Target, a DUF1934 domain-containing protein from Bacillaceae: MSNQVLNVDISVDTEIKDPNGTEEVISRQEKGSYIQRGSLHLIKYKEEMEEVGVVHTTVIITGEKITLKREGPVKMHQVFRIGANTESIYRHPYGQFRMETRTNRMEYYKGEGNRSGKIFIQYEVVLNEDEPREHTLEMKFKEEDA

Starting antibody Fv: VH: QVQLKQSDAELVKPGASVKISCKASGYDYTDYLMHWVKQKPEQGLDWIGYILLIFGYIKYNEKFKDKVTLTADKSSSTASMHLNSLTSEDSAVYFCKRVIPGYFYWGQGTTLTVSS VL: DILMTQSHKFMSTSVGDRVSITCKASQDIGNLLAWYQQKPGRSPKVLIYSASSRYTGVPDRFTGSGSGTDFTLTISNVQSEDLTDYFCQQLNINSVTFGVGTKLELK

The site spans several target strands and their connecting loops. In the starting complex, CDR-H2 meets a hydrophobic patch formed by the target's Met76, Tyr90, Phe97, Met99 and Leu127. CDR-H3 and the VL loops surround the target's Pro93–Tyr94 loop, while CDR-H1 reaches its Met49 and Arg70.

All structures and outcomes described here come from computation, and none has been measured. Numbering is sequential along each chain. Antibody residues carry the prefix VH or VL, and unprefixed residues belong to the target. Each step is compared with the working design, the best obtained up to that point.

Step 1, VH p.Phe55Ile, is predicted to weaken binding greatly. Isoleucine still touches Met76, Tyr90, Met99 and Leu127, but the pose shifts, and VH Asp31 loses its salt bridge to Arg70, its hydrogen bond to Tyr90 and its contact with Val74. A smaller, β-branched side chain probably cannot fill this patch as the ring does without displacing the Fv.

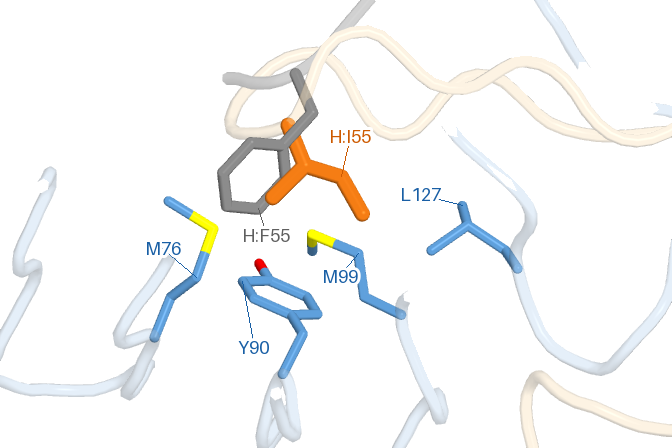
VH p.Phe55Ile near Met76, Tyr90, Met99 and Leu127, with the old binder laid onto the new pose (old side chain gray, new one orange, target blue). Here and below, any dashes link polar atoms that lie close in one sampled model; some don't hold up in repeat predictions, and the text doesn't count them.

Step 2 combines VH p.Val99Glu/p.Gly102His with VL p.Ile93Val, and the modelled interface improves. In CDR-H3, VH Glu99 lies against Tyr94 as valine did, and VH His102 grazes Glu51 where glycine had no steady contact. In CDR-L3, VL Val93 retains the contacts with His92, Tyr94, Gly95 and Phe97 and the backbone hydrogen bond to Tyr94. These small differences do not explain the gain or assign it to one substitution. All three enter the working design.

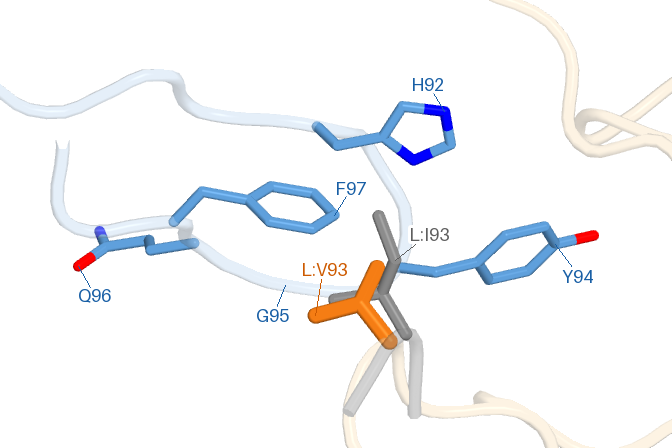
VL p.Ile93Val beside the target segment from His92 to Phe97.

Step 3, VH p.Leu52Tyr/p.Gly56Gln with VL p.Leu91Trp, is far inferior by the score. The variant cannot be placed reliably on the target. In the working design, VH Leu52 rests on Tyr90 and Phe97, the VH Gly56 backbone bonds to Arg133, and VL Leu91 meets Tyr94. Each replacement is larger, so crowding is plausible, but its source is unresolved.

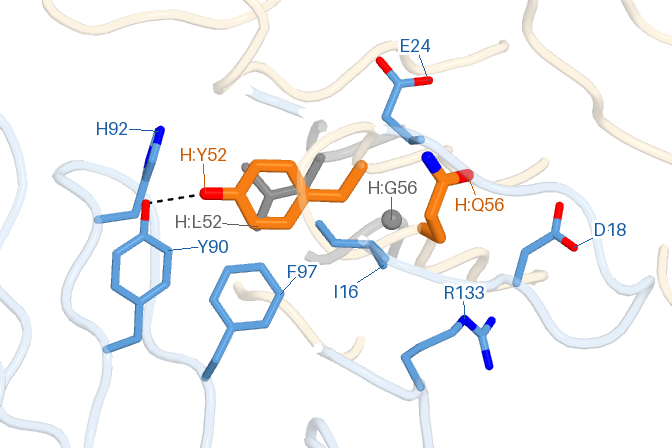
VH p.Leu52Tyr/p.Gly56Gln among target residues including Tyr90, Phe97 and Arg133.

With step 4, VH p.Asp28Asn/p.Phe55Leu/p.His102Leu, the modelled interface deteriorates sharply. VH Asn28 brushes Glu47 and Glu48, whereas aspartate had no steady partner. VH Leu55 fails to reach Met76, and VH Leu102 exchanges a marginal Glu51 contact for packing against Tyr94. VH Asp31 also loses its backbone hydrogen bond to His92. This step alone cannot apportion the loss.

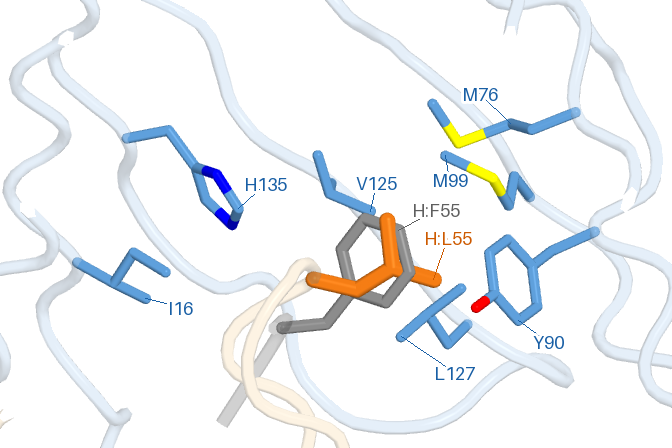
VH p.Phe55Leu with its target surroundings, including Met76, Tyr90, Met99 and Leu127.

Step 5 introduces VH p.Phe55Leu alone and is predicted to be deleterious. Leucine keeps Tyr90, Met99 and Leu127 but again misses Met76. The penalty is milder than in step 4, suggesting that the accompanying substitutions added to it there. Since both leucine and isoleucine fall short, the patch appears to need the size and flat face of a ring.

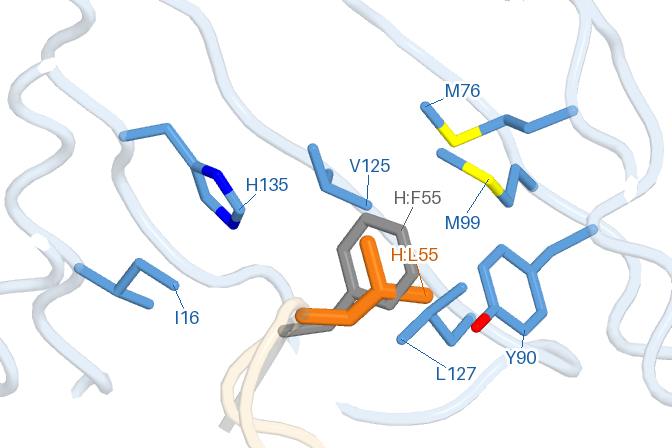
VH p.Phe55Leu near Met76, Tyr90, Met99, Val125 and Leu127.

Step 6, VH p.Tyr103Phe, is predicted to be roughly neutral. In the working design this CDR-H3 tyrosine only skims Glu50, Glu51 and Val52, and phenylalanine settles against Glu51. The hydroxyl seems to contribute little in this setting. With no clear gain, tyrosine stays.

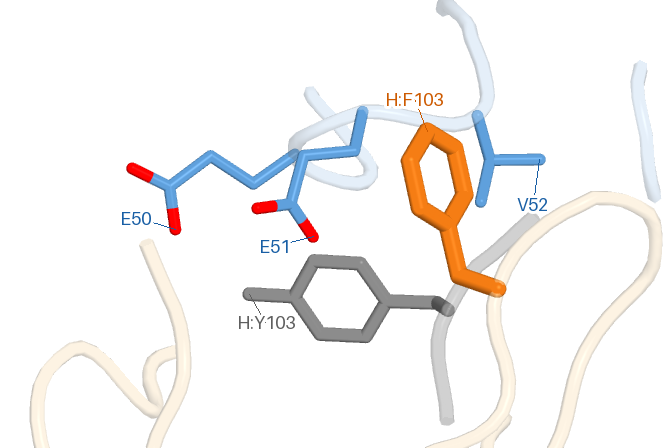
VH p.Tyr103Phe beside Glu50, Glu51 and Val52.

In step 7, VH p.Glu99Lys is predicted to weaken binding. Both side chains touch Tyr94. The VH Ile100 backbone gains a hydrogen bond to that residue, but VH Pro101 loses contact with it and VL Val93 leaves His92. The charge reversal may disturb the arrangement of the loops, as no salt bridge to the target is involved.

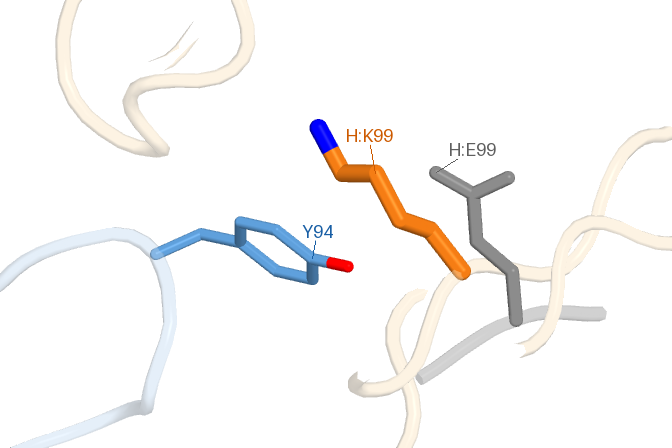
VH p.Glu99Lys next to Tyr94.

Step 8, VH p.Tyr57Lys, is predicted to be strongly deleterious. The CDR-H2 tyrosine lies against Phe97, Leu127 and Asp130, whereas the lysine variant adopts no dependable binding orientation. A flexible cation probably cannot replace the ring's broad packing surface, even with an aspartate nearby.

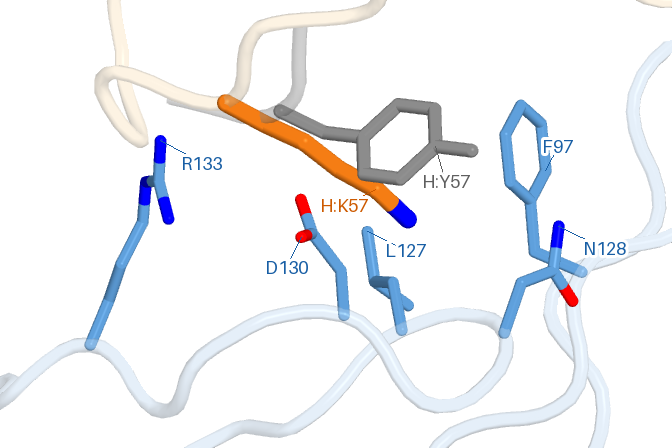
VH p.Tyr57Lys near Phe97, Leu127 and Asp130, with the variant laid onto the earlier design's pose.

Step 9 joins VH p.Tyr57Lys/p.Ile58Val to VL p.Asn94Met and is far inferior by the score. Placement is again uncertain. VH Ile58 had only peripheral contact with Asp130 and Arg133, as did VL Asn94 with Asn128. The lysine is sufficient to explain the result, and the other substitutions do not rescue it.

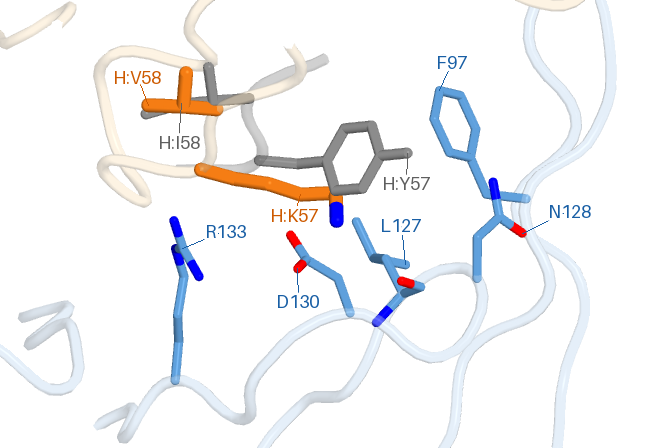
VH p.Tyr57Lys/p.Ile58Val near Phe97, Leu127, Asp130 and Arg133, with the variant laid onto the earlier design's pose.

For step 10, VH p.Thr30Ile/p.Ile100Glu/p.Pro101Glu, the modelled interface deteriorates severely. No trustworthy complex emerges. VH Thr30 had merely brushed Arg28, but VH Ile100 covered Val52, His92 and Pro93, and VH Pro101 met Pro93 and Tyr94. Carboxylates are plausibly ill suited to this largely nonpolar surface near Glu50 and Glu51, although no substitution is isolated.

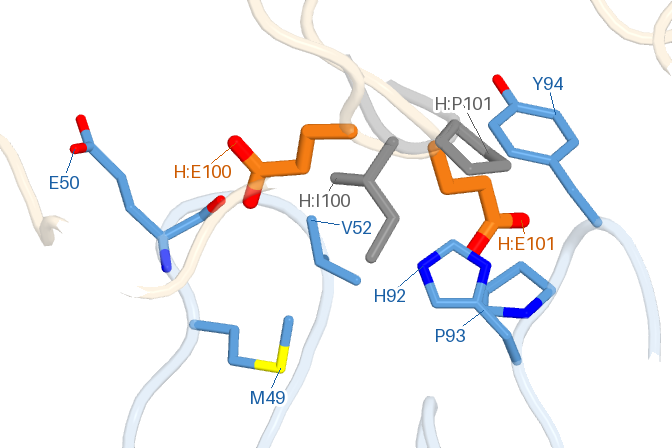
VH p.Ile100Glu/p.Pro101Glu near Val52, His92, Pro93 and Tyr94, with the variant laid onto the earlier design's pose.

Step 11, VH p.Gly56Leu, is predicted to strengthen binding. The backbone hydrogen bond to Arg133 persists, and the new side chain reaches Ile16 and Glu24. Added nonpolar packing probably outweighs the approach of VH Asp73 to the like-charged Glu24. The position evidently has room for a side chain, so size here is unlikely to explain step 3. VH Leu56 joins the working design.

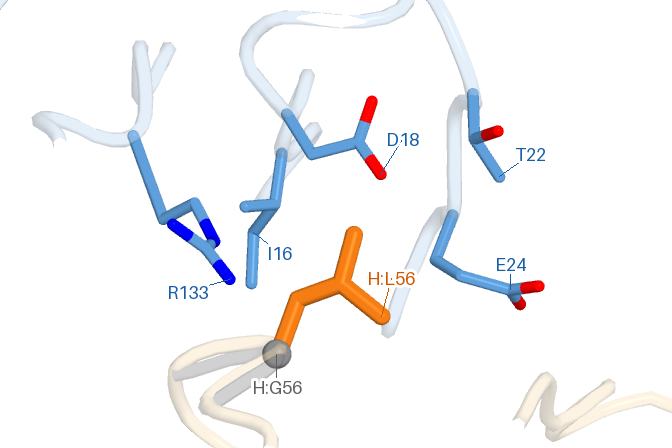
VH p.Gly56Leu among Ile16, Asp18, Thr22, Glu24 and Arg133.

Step 12, VH p.Pro101Gly, is predicted to be beneficial. Proline rested on Pro93, whereas glycine makes only glancing contact with His92, Pro93 and Tyr94. The neighboring VH Ile100 now packs against Met49, His92 and Pro93, although VH Glu99 leaves Tyr94. Removing the proline ring may let CDR-H3 seat its isoleucine better. The glycine is carried forward.

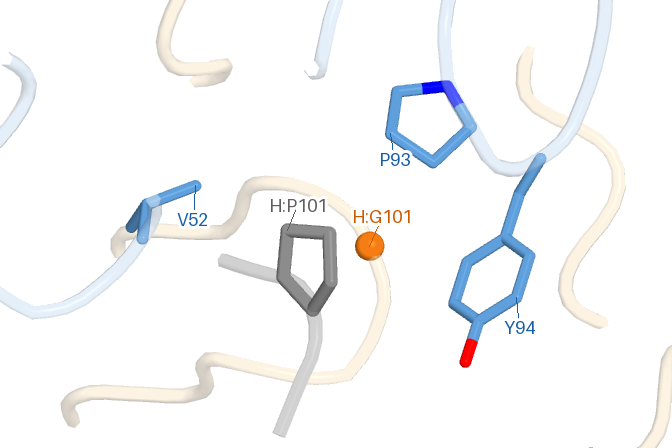
VH p.Pro101Gly beside Val52, Pro93 and Tyr94.

Step 13, VH p.Tyr32Leu, is inferior by the score. The CDR-H1 tyrosine leans on Met49, but leucine finds no steady partner. VH Ile100 also loses His92, and VH His102 loses a backbone hydrogen bond to Tyr94. New hydrogen bonds from VH Tyr29 and VH Gly101 do not compensate. The ring may both cover the methionine and support CDR-H3.

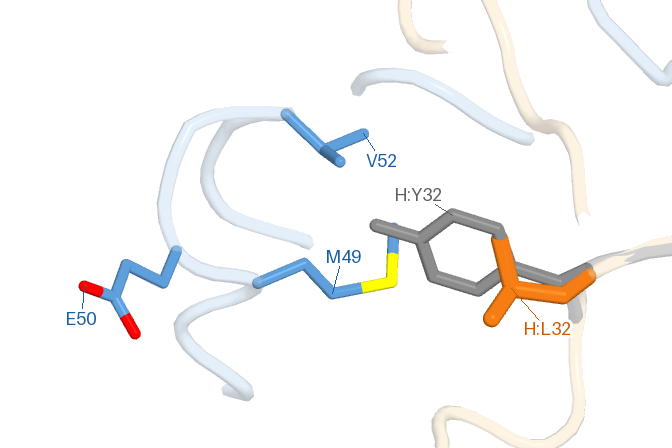
VH p.Tyr32Leu near Met49, Glu50 and Val52.

In step 14, VH p.Tyr57Phe is predicted to weaken binding substantially. The ring still meets Phe97, Leu127 and Asp130, while elsewhere the contacts of VH Asp31 with the target shed the backbone bond to His92, VH Tyr50 leaves Phe97, and VH Ile100 leaves Met49. An aromatic ring alone is therefore insufficient. The hydroxyl appears to matter, though no hydrogen bond from it to the target is seen that would explain why.

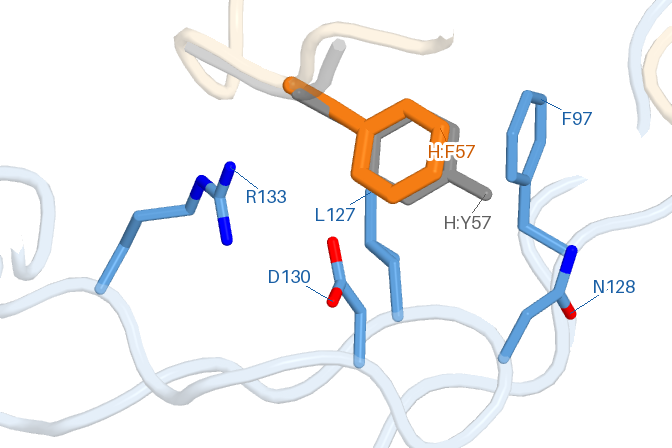
VH p.Tyr57Phe near Phe97, Leu127, Asn128, Asp130 and Arg133.

Step 15, VH p.Asp31Thr/p.Tyr57Arg with VL p.Asn92Leu, is predicted to be highly deleterious. The complex is too uncertain for new contacts to be read. VH Asp31, despite lying near Glu47, supplied the Arg70 salt bridge and a hydrogen bond to Tyr90, while VL Asn92 only grazed Tyr94. Removing that charge pair and the VH Tyr57 ring could each be costly, but their effects are not separable.

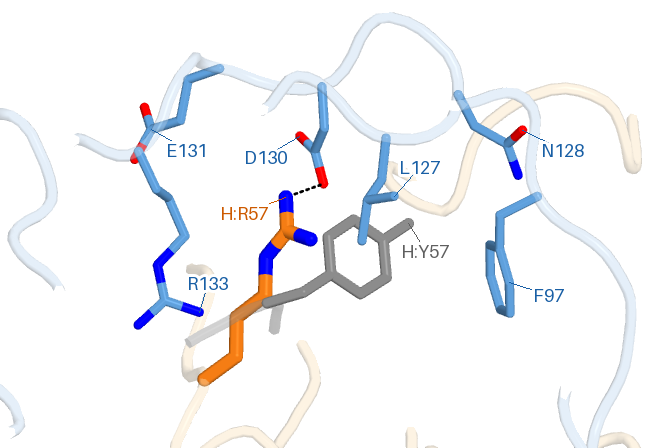
VH p.Tyr57Arg among target residues including Phe97, Leu127, Asp130 and Glu131.

With step 16, VH p.Gly101Ile, the modelled interface deteriorates. Isoleucine adds packing against Val52 and Pro93 and a backbone hydrogen bond to Tyr94. However, VH His102 loses its own bond to Tyr94, VL Asn94 loses one to the Gln96 backbone, and VH Tyr50 leaves Phe97. As with proline, direct packing from this position seems to come at its neighbors' expense.

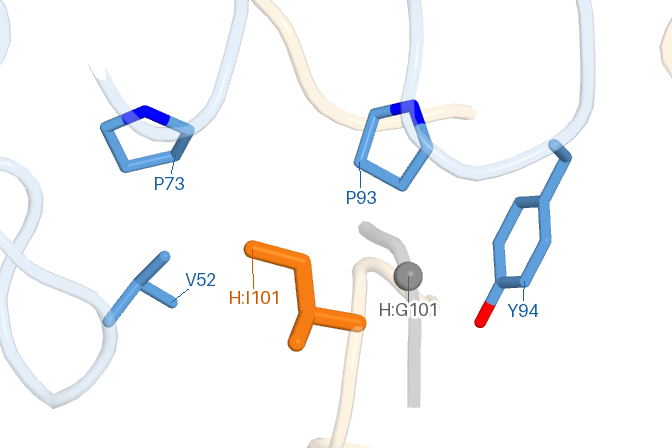
VH p.Gly101Ile near Val52, Pro73, Pro93 and Tyr94.

The best design overall is that of step 12, carrying VH p.Gly56Leu/p.Val99Glu/p.Pro101Gly/p.Gly102His and VL p.Ile93Val. It is far superior to the starting Fv by the score, and its interface is predicted with confidence.

Final Fv: VH: QVQLKQSDAELVKPGASVKISCKASGYDYTDYLMHWVKQKPEQGLDWIGYILLIFLYIKYNEKFKDKVTLTADKSSSTASMHLNSLTSEDSAVYFCKREIGHYFYWGQGTTLTVSS VL: DILMTQSHKFMSTSVGDRVSITCKASQDIGNLLAWYQQKPGRSPKVLIYSASSRYTGVPDRFTGSGSGTDFTLTISNVQSEDLTDYFCQQLNVNSVTFGVGTKLELK

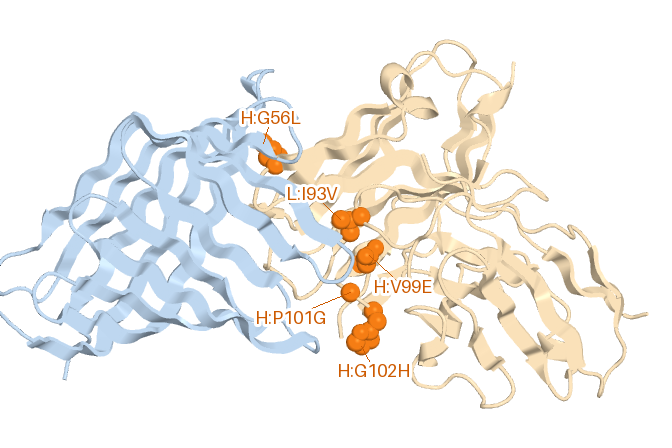
The whole final complex, with the target pale blue, the binder pale orange and side chains that differ from the start as orange spheres.

The predictions favor a binder anchored by CDR-H2, with VH Phe55 filling the patch around Met76, Tyr90 and Met99, VH Tyr57 lying against Phe97 and Leu127, and a nonpolar VH Leu56 reaching Ile16. In CDR-H1, they favor the aromatic VH Tyr32 over Met49. They also support retaining VH Asp31 opposite Arg70 and the hydrophobic VH Ile100 against Val52 and Pro93, although these were changed only in combination. Around Tyr94, the favored arrangement has glycine at VH 101, glutamate rather than lysine at VH 99, and backbone hydrogen bonds from VH His102 and VL Val93. VH 103 tolerates tyrosine or phenylalanine.

The predictions argue against smaller aliphatic residues at VH 32 or VH 55, against loss of the VH Tyr57 ring or even its hydroxyl, against bulk at VH 101 and, less certainly, against acidic residues at VH 100 and VH 101.